Mutating a nanobody against a mycobacterial DUF3060 protein

The target is a DUF3060 domain-containing protein from Mycobacteriaceae, and the sequence used here may be just one domain of it. The site is a patch of beta strands and neighbouring loops, and the binder is a 121-residue nanobody. Every structure and outcome here is computed, and nothing comes from measurement.

Target sequence: MPPGSTFSVSGTHKQVAVYCDECSVNVSGVSNTVEILGNCDTLTVSGVENAVTVDTAVKIGVSGFDNRVTYHSGEPDVSKSGNNNTVQQG

Starting nanobody: QVQLVESGGGVVQPGRSLRLSCAASGFTSEPFAMGWYRQAPGKQRELVARIIIRIGKINYADSVKGRFTISRDNSKNTMYLQMNSLKPEDTAVYYCAAWALVSPGLLYTHWGQGTQVTVSS

The two are predicted to dock like this:
């Protein structure tokens, strides 16, 4: 995904891999598994039981329920709301 | 068709080394990325190491940094994972993965069958 572009994942039980070069990614829906290779500008996760992995991100926002976000490196600006959401380095 | 075949797994004592190999065939063009995942019983599959081939960027899981090294032999289309200083926590099935570009930004993930690594005394 080129800089400034947006990629969105919605639906149920989808498995998606994307390459991001300073793009934005929105993940919503239920029980989706998303792997983001590269550097994301803004990652937004909402919905229920989504699992999202990103190499690096500038901003990470998580809302909804039971979502898990993992970033591999960097120091993202993290905001969380909702219930039982996690954002951690791994 | 794309095929990824892992080899090099086995049973070893803690502190020893293993080298995993992944032979890739059937790609019409060079993969976008290649890497290793592992899955221990009762746990989710996790990234161990990945190369984004076009730009040469390598990512390692924190738990393996300094101990594991990913590399490629482009002339033989083979990827390796050198695993040093093995710990019982490294016990898992190790999977080779390759990502092919489907459309701008979108990737398709190919998986190997996996090779067992068991670290126990």
């Amino acid at each position: 995904m080129p800089p400034g572009s947006t990629f969105s994942v919605s639906g149920t039980h989808k498995q998606v891999a994307v390459y991001c070069d300073e793009c934005s990614v929105n993940v919503s829906g239920v029980s989706n598994t998303v792997e983001i290779l590269g550097n994301c500008d803004t990652l937004t996760v909402s919905g229920v039981e989504n699992a999202v992995t990103v190499d690096t991100a500038v901003k990470i926002g998580v809302s909804g329920f039971d979502n898990r976000v993992t970033y591999h490196s960097g120091e993202p600006d993290v905001s969380k709301s909702g219930n039982n959401n996690t954002v951690q380095q791994g | 068709q794309v095929q990824l075949v892992e080899s090099g797994g086995g049973v070893v004592q803690p502190g020893r080394s293993l080298r995993l190999s992944c032979a890739a065939s059937g790609f019409t063009s060079e993969p976008f990325a290649m890497g290793w995942y592992r899955q221990a019983p009762g746990k989710q599959r996790e990234l161990v190491a990945r190369i984004i081939i076009r730009i040469g960027k390598i990512n390692y899981a924190d738990s393996v940094k300094g101990r594991f090294t990913i590399s490629r032999d482009n002339s033989k289309n083979t990827m390796y994972l050198q695993m040093n200083s093995l710990k019982p926590e490294d016990t898992a099935v190790y999977y080779c993965a390759a990502w092919a570009l489907v459309s701008p930004g979108l990737l398709y993930t190919h998986w190997g069958q996996g090779t067992q690594v068991t670290v126990s005394s």

Numbering runs sequentially along each chain, without an antibody scheme. The target offers hydrophobic surface at Phe7, Ala17, Val18, Tyr19 and Leu37, and negative charge at Glu35 and Asp55. The nanobody meets it with its three variable loops (CDR1 to CDR3) and part of its framework. All mutations are in the nanobody. Each mutant is built from, and compared with, the best design so far, called the reference.

1. How does p.Phe32Trp/p.Ala33Leu alter the interaction with the target? The predicted interaction is greatly diminished. In the reference's CDR1, Phe32 rests against target Tyr19, while Ala33 only grazes target Leu37. The mutant has no reliable binding pose. Both side chains grow, so crowding is plausible, but neither can be singled out. The starting design remains the reference.

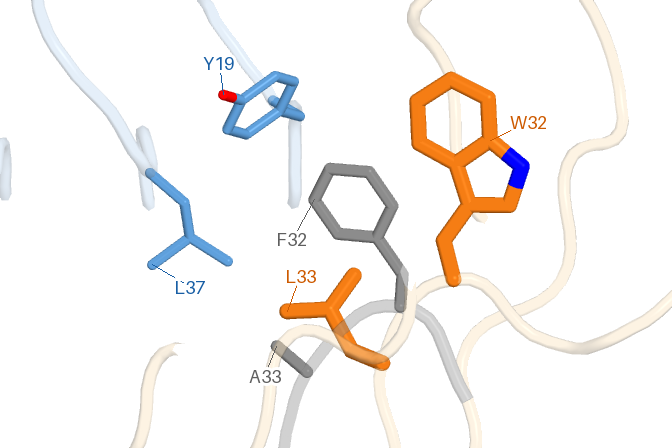
p.Phe32Trp/p.Ala33Leu beside target Tyr19 and Leu37, with old side chains in gray, new ones in orange and target residues in blue. Only one of the repeated predictions is pictured each time, with dashes for its possible hydrogen bonds; the description keeps to bonds found in a majority of the models.

2. Should p.Trp99Val/p.Gly105Gln go into an affinity-maturation round? No, it is predicted to undermine binding badly. In CDR3, Trp99 covers target Leu37, and Gly105 makes a backbone-to-backbone hydrogen bond with target Tyr19. Valine may be too short to replace the ring, or glutamine may disturb a loop that needs glycine's flexibility. Without a trustworthy pose, both remain guesses.

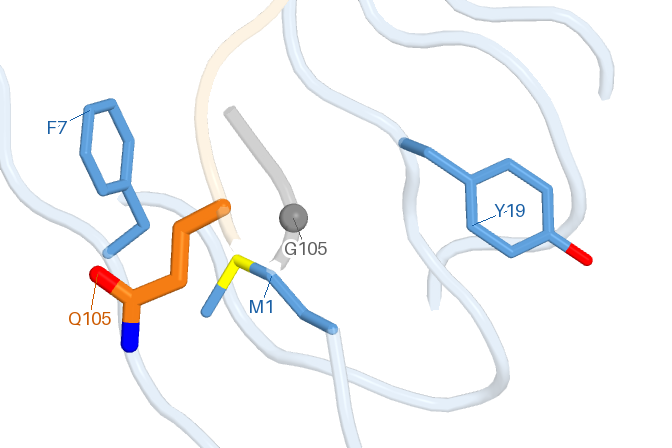
p.Gly105Gln with target Met1, Phe7 and Tyr19.

3. Does p.Phe32Asn/p.Gly105Ser bind more or less avidly than the reference? Much less avidly, by prediction, and the pose shifts. Ser105 keeps the backbone bond to target Tyr19 and adds contact with target Phe7, but Asn32 lets go of that tyrosine. A small polar amide is probably a poor substitute for a hydrophobic ring, although the serine could share the blame.

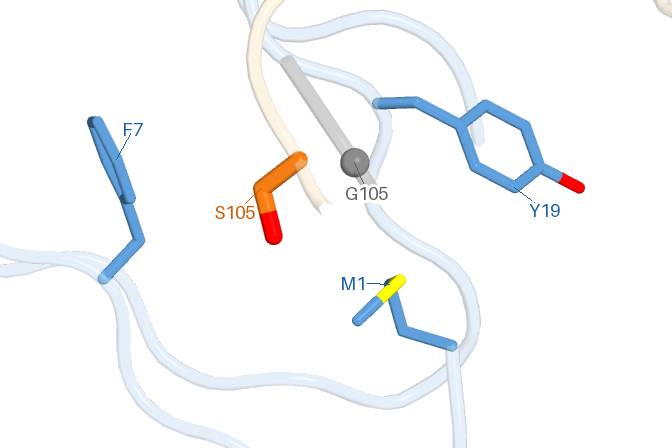
p.Gly105Ser with target Met1, Phe7 and Tyr19.

4. Does p.Phe32Leu make the nanobody stickier? No, it is modelled as far less sticky, and it cannot be placed on the target with confidence. Leucine is still hydrophobic, so the result suggests that, in this reference, the size or flat face of Phe32 matters against target Tyr19.

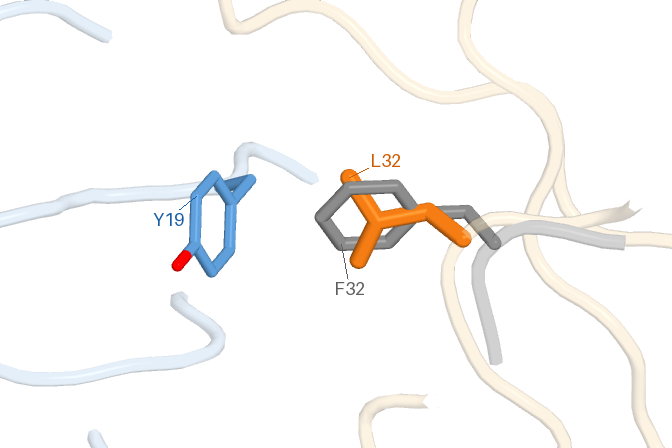
p.Phe32Leu beside target Tyr19.

5. If p.Leu106Phe/p.Leu107Pro were made, would it lose grip on the target? Yes, its grip is expected to loosen sharply, with no dependable pose. In CDR3, Leu106 leans on target Phe7. Leu107 nestles among target Ala17, Val18, Tyr19 and Leu37 and hydrogen-bonds to that alanine, backbone to backbone. Proline lacks an amide hydrogen and restricts the chain, making it a likely culprit, though it is not tested alone.

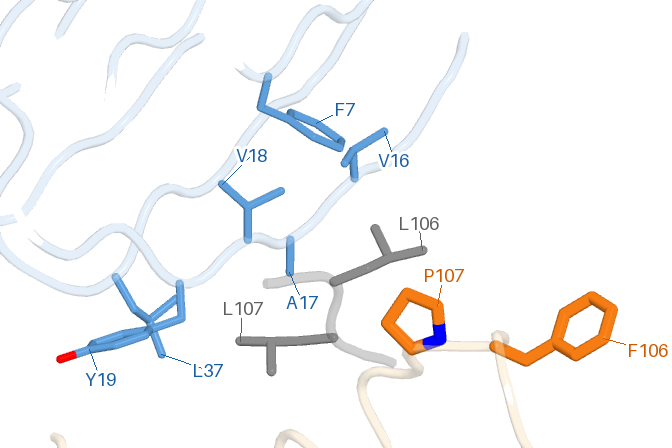
p.Leu106Phe/p.Leu107Pro laid onto the reference pose, with target Phe7, Val16, Ala17, Val18, Tyr19 and Leu37.

6. Does p.Ile55Thr gain or lose affinity? Neither: predicted affinity is roughly conserved. Ile55 in CDR2 only brushes target Tyr19, and the smaller, more polar threonine makes no lasting contact, so there seems to be little to lose. The reference keeps its isoleucine.

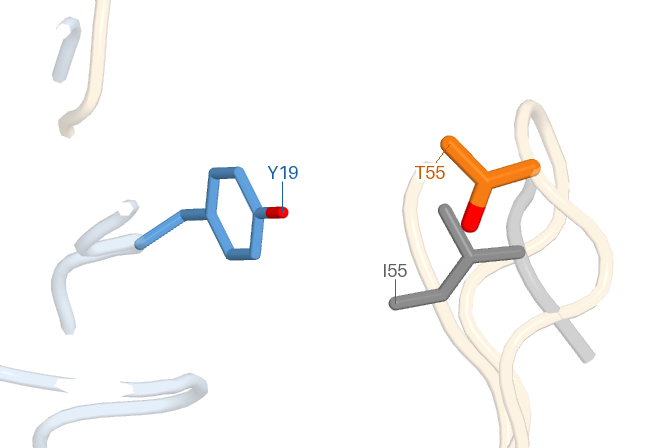
p.Ile55Thr beside target Tyr19.

7. What does p.Ile55Trp/p.Trp99Val do to the interaction? It diminishes the computed interaction severely, leaving no credible pose. A bulky ring arrives at the edge of the interface, while the ring over target Leu37 disappears. Both mutants carrying Val99 fare badly, which hints that this position needs a larger side chain, but each also carries a second mutation.

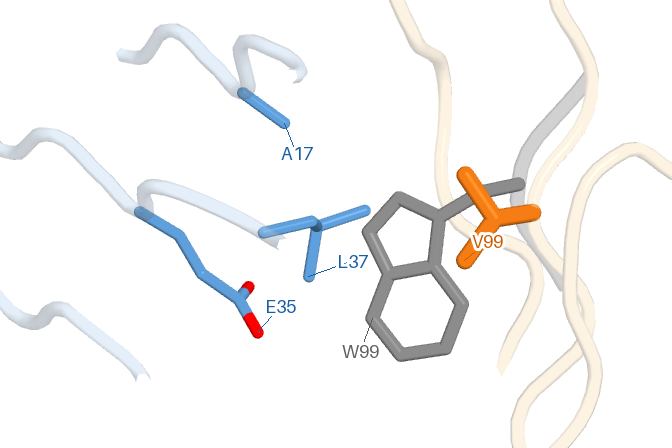
p.Trp99Val with target Ala17, Glu35 and Leu37.

8. Is p.Arg50Asn/p.Gly105Asn worth taking into affinity maturation? No, predicted binding suffers heavily and the pose becomes uncertain. Arg50 in CDR2 forms salt bridges with target Glu35 and Asp55 and lies against target Leu37. Short, neutral asparagine cannot supply that charge or reach. This is a likely cause, although replacing Gly105 in CDR3 may also cost something.

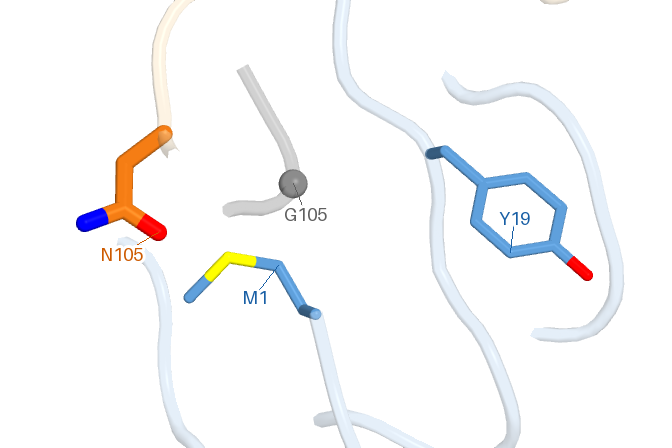
p.Gly105Asn laid onto the reference pose, with target Met1 and Tyr19.

9. Would p.Ile52Phe/p.Trp99Phe bind less or more avidly? More avidly, according to the prediction. In CDR2, Ile52 contacts only target Tyr19, whereas Phe52 reaches target Leu37 too. Phe99 keeps the contact with that leucine and adds one with target Glu35. Elsewhere, the nanobody's Tyr37 settles against target Glu35 and its Ile55 against target Tyr19. The two rings appear to fit the hydrophobic patch better, though their contributions cannot be separated. This mutant becomes the reference.

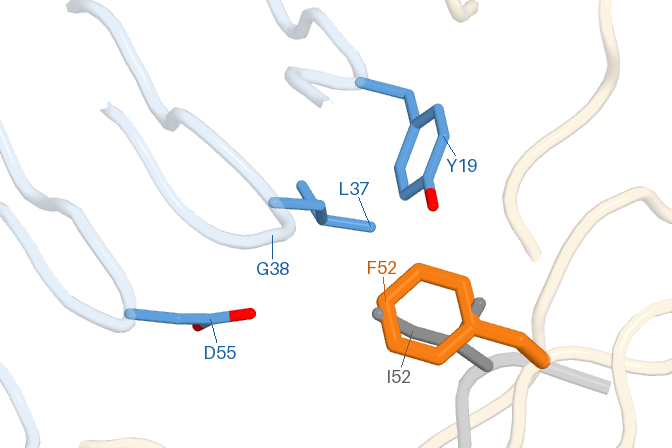
p.Ile52Phe with target Tyr19, Leu37, Gly38 and Asp55.

10. Is the nanobody stickier with p.Gly105Trp/p.Thr109Leu? No, it is computed to be less sticky. Trp105 retains the backbone bond to target Tyr19 and reaches target Met1 and Pro2, while Leu106 gains contact with target Phe7. However, Leu109 in CDR3 loses threonine's light touch on target Ala17, and framework Tyr37 stops pressing against target Glu35. New contacts at a possibly mobile end of the target chain may be worth little.

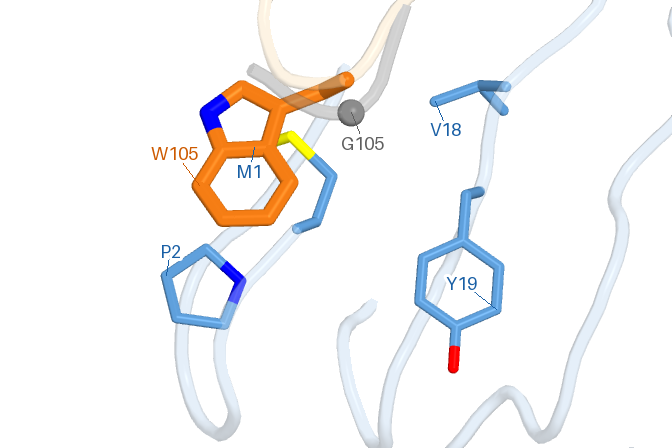
p.Gly105Trp with target Met1, Pro2, Val18 and Tyr19.

11. Would p.Leu107Phe loosen the nanobody's grip? Yes, the predicted grip weakens drastically, and no convincing pose emerges. Unlike proline, phenylalanine keeps the backbone's hydrogen-bonding groups, so this single mutation points to side-chain shape. The space among target Ala17, Val18, Tyr19 and Leu37 seems to suit branched leucine better than a larger, rigid ring.

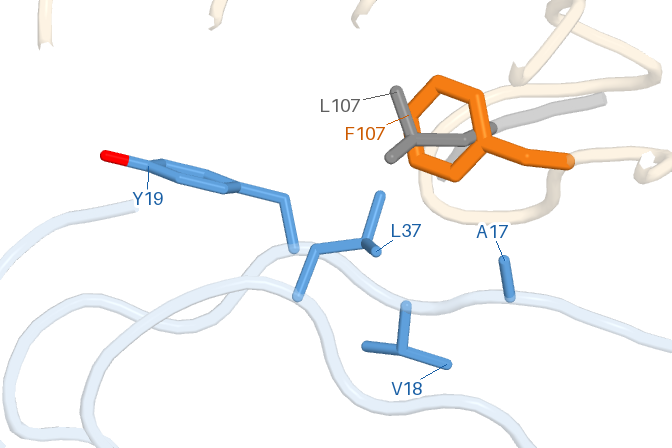
p.Leu107Phe with target Ala17, Val18, Tyr19 and Leu37.

12. Is affinity gained or lost with p.Phe32His/p.Lys57Asn? Neither: computed affinity is about the same. The His32 ring still sits against target Tyr19, while Asn57 in CDR2 gives up lysine's marginal contact with target Asn39. The nanobody's Asn59 picks up target Asp55, and its Asp62 trades a hydrogen bond to target Gln89 for a backbone bond to target Gly90. Meanwhile, Ile55 releases target Tyr19 and Phe99 releases target Glu35. Gains and losses apparently cancel, and the reference stands.

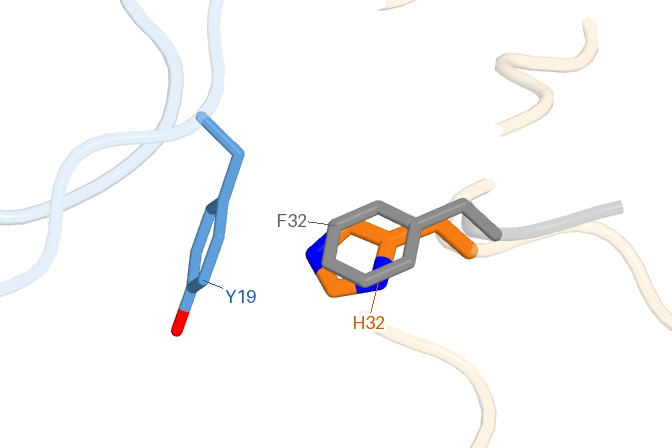
p.Phe32His beside target Tyr19.

13. How does p.Phe32Leu/p.Ala100Thr change the interaction? The predicted interaction is enhanced, making this the new reference. Leu32 holds on to target Tyr19, and position 100 in CDR3 has no stable target contact before or after. The surrounding gains and losses of mutant 12 recur, and Lys57 also gains a hydrogen bond to target Asn39. Leu32 is very costly in mutant 4, so context seems to matter: Phe52 and Phe99 may make the ring at 32 dispensable, or Thr100 may help indirectly.

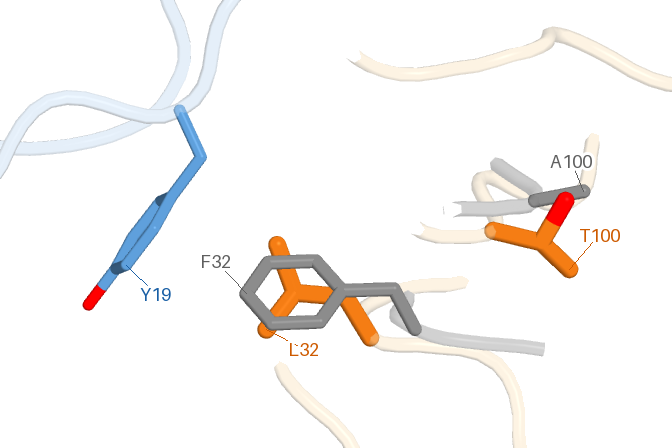
p.Phe32Leu/p.Ala100Thr with target Tyr19.

14. Should p.Ile55Thr go into affinity maturation on this reference? Yes, it is now predicted to boost binding, and it is carried forward. Neither isoleucine nor threonine makes a lasting target contact here, so the contacts do not explain the gain. The same mutation is neutral in mutant 6, another sign that effects depend on the surrounding sequence.

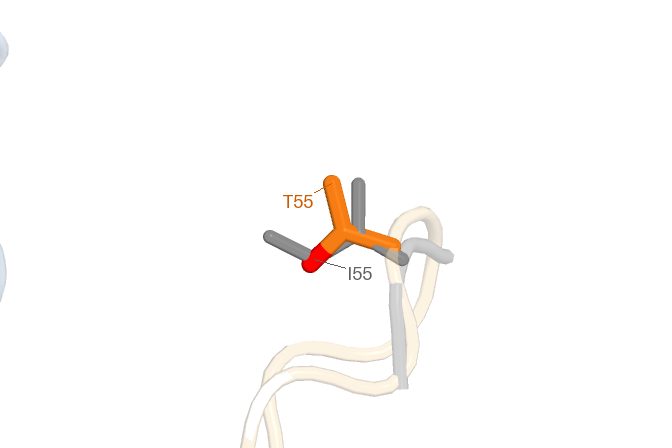
p.Ile55Thr, with no target residue close enough to draw.

15. Does p.Phe52Glu/p.Leu107Tyr hold the target more or less avidly? Far less avidly in the model, and in a shifted pose. Glu52 only skims target Tyr19. Tyr107 keeps the backbone bond to target Ala17 but loses target Val18, and both new residues lose target Leu37. The nanobody also releases target Asp55 from Asn59 and target Gly90 from Asp62, while new contacts with target Glu35 and Val16 fail to compensate. A charge on the hydrophobic patch and another ring at 107 could each do harm.

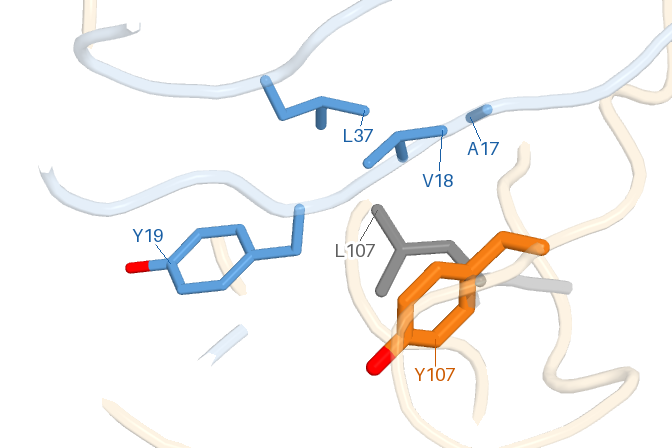
p.Leu107Tyr with target Ala17, Val18, Tyr19 and Leu37.

16. Does p.Asn59Ser/p.Gly105Glu make for a stickier binder? No, it is predicted to be less sticky, so the reference stays. In CDR2, the shorter Ser59 keeps only a trace of asparagine's contact with target Asp55. Glu105 preserves the backbone bond to target Tyr19 and meets target Met1 and Phe7, while the nanobody's Pro104 gains a backbone bond to that methionine. The cost may lie at 59 or in placing a charge beside hydrophobic residues.

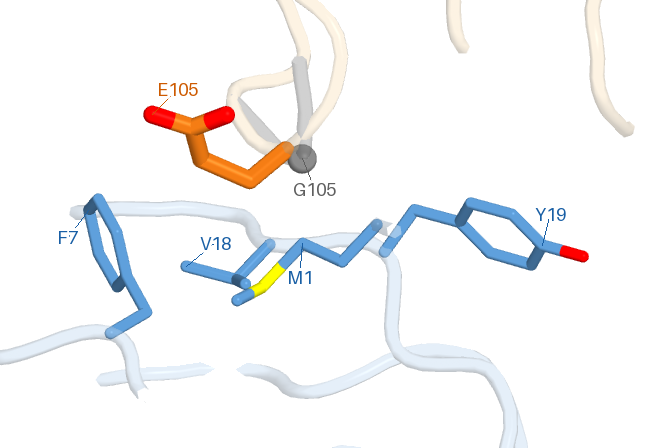
p.Gly105Glu with target Met1, Phe7, Val18 and Tyr19.

The best design overall is mutant 14, which differs from the start by p.Phe32Leu/p.Ile52Phe/p.Ile55Thr/p.Trp99Phe/p.Ala100Thr. Its predicted binding is far better than the starting nanobody's, and its interface is modelled with confidence.

Final nanobody: QVQLVESGGGVVQPGRSLRLSCAASGFTSEPLAMGWYRQAPGKQRELVARIFIRTGKINYADSVKGRFTISRDNSKNTMYLQMNSLKPEDTAVYYCAAFTLVSPGLLYTHWGQGTQVTVSS

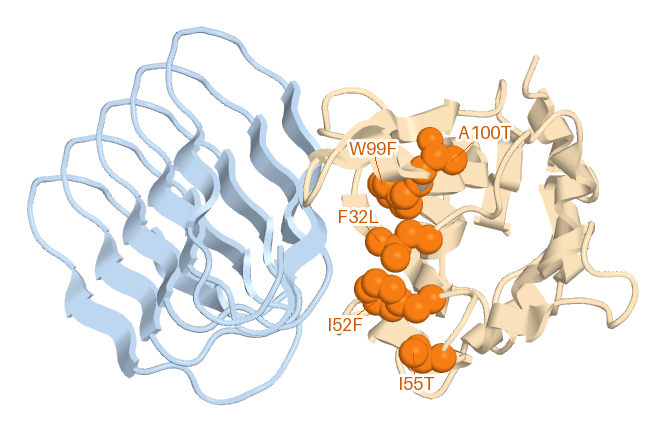
The whole final complex, with the target in pale blue, the nanobody in pale orange and side chains that differ from the start as orange spheres.

What does this target want from a binder? The predictions favor well-fitted hydrophobic cover for target Tyr19 and Leu37, supplied by the nanobody's Phe52, Phe99 and Leu107. Position 32 needs to stay against that tyrosine, and whether leucine can replace a ring there depends on the other mutations. In CDR3, Gly105 and Leu107 pair with the target backbone while Leu106 covers target Phe7. On the polar side, the favored design has Arg50 bridging target Glu35 and Asp55, with Asn59 beside the latter. Its framework helps too, with Tyr37 hydrogen-bonded to target Glu35, Leu47 against target His72 and Asp62 bonded to the backbone of target Gly90.

The predictions argue against replacing Leu107, most clearly with phenylalanine. They also discourage valine at 99, glutamate at 52, asparagine or tryptophan at 32, and losing Arg50 or Gly105, although that evidence comes entirely from paired mutations. Extra contacts with the target's N-terminus bring no predicted gain in these mutants. Threonines at 55 and 100 belong to the favored design without steadily touching the target, so positions just outside the interface deserve attention as well.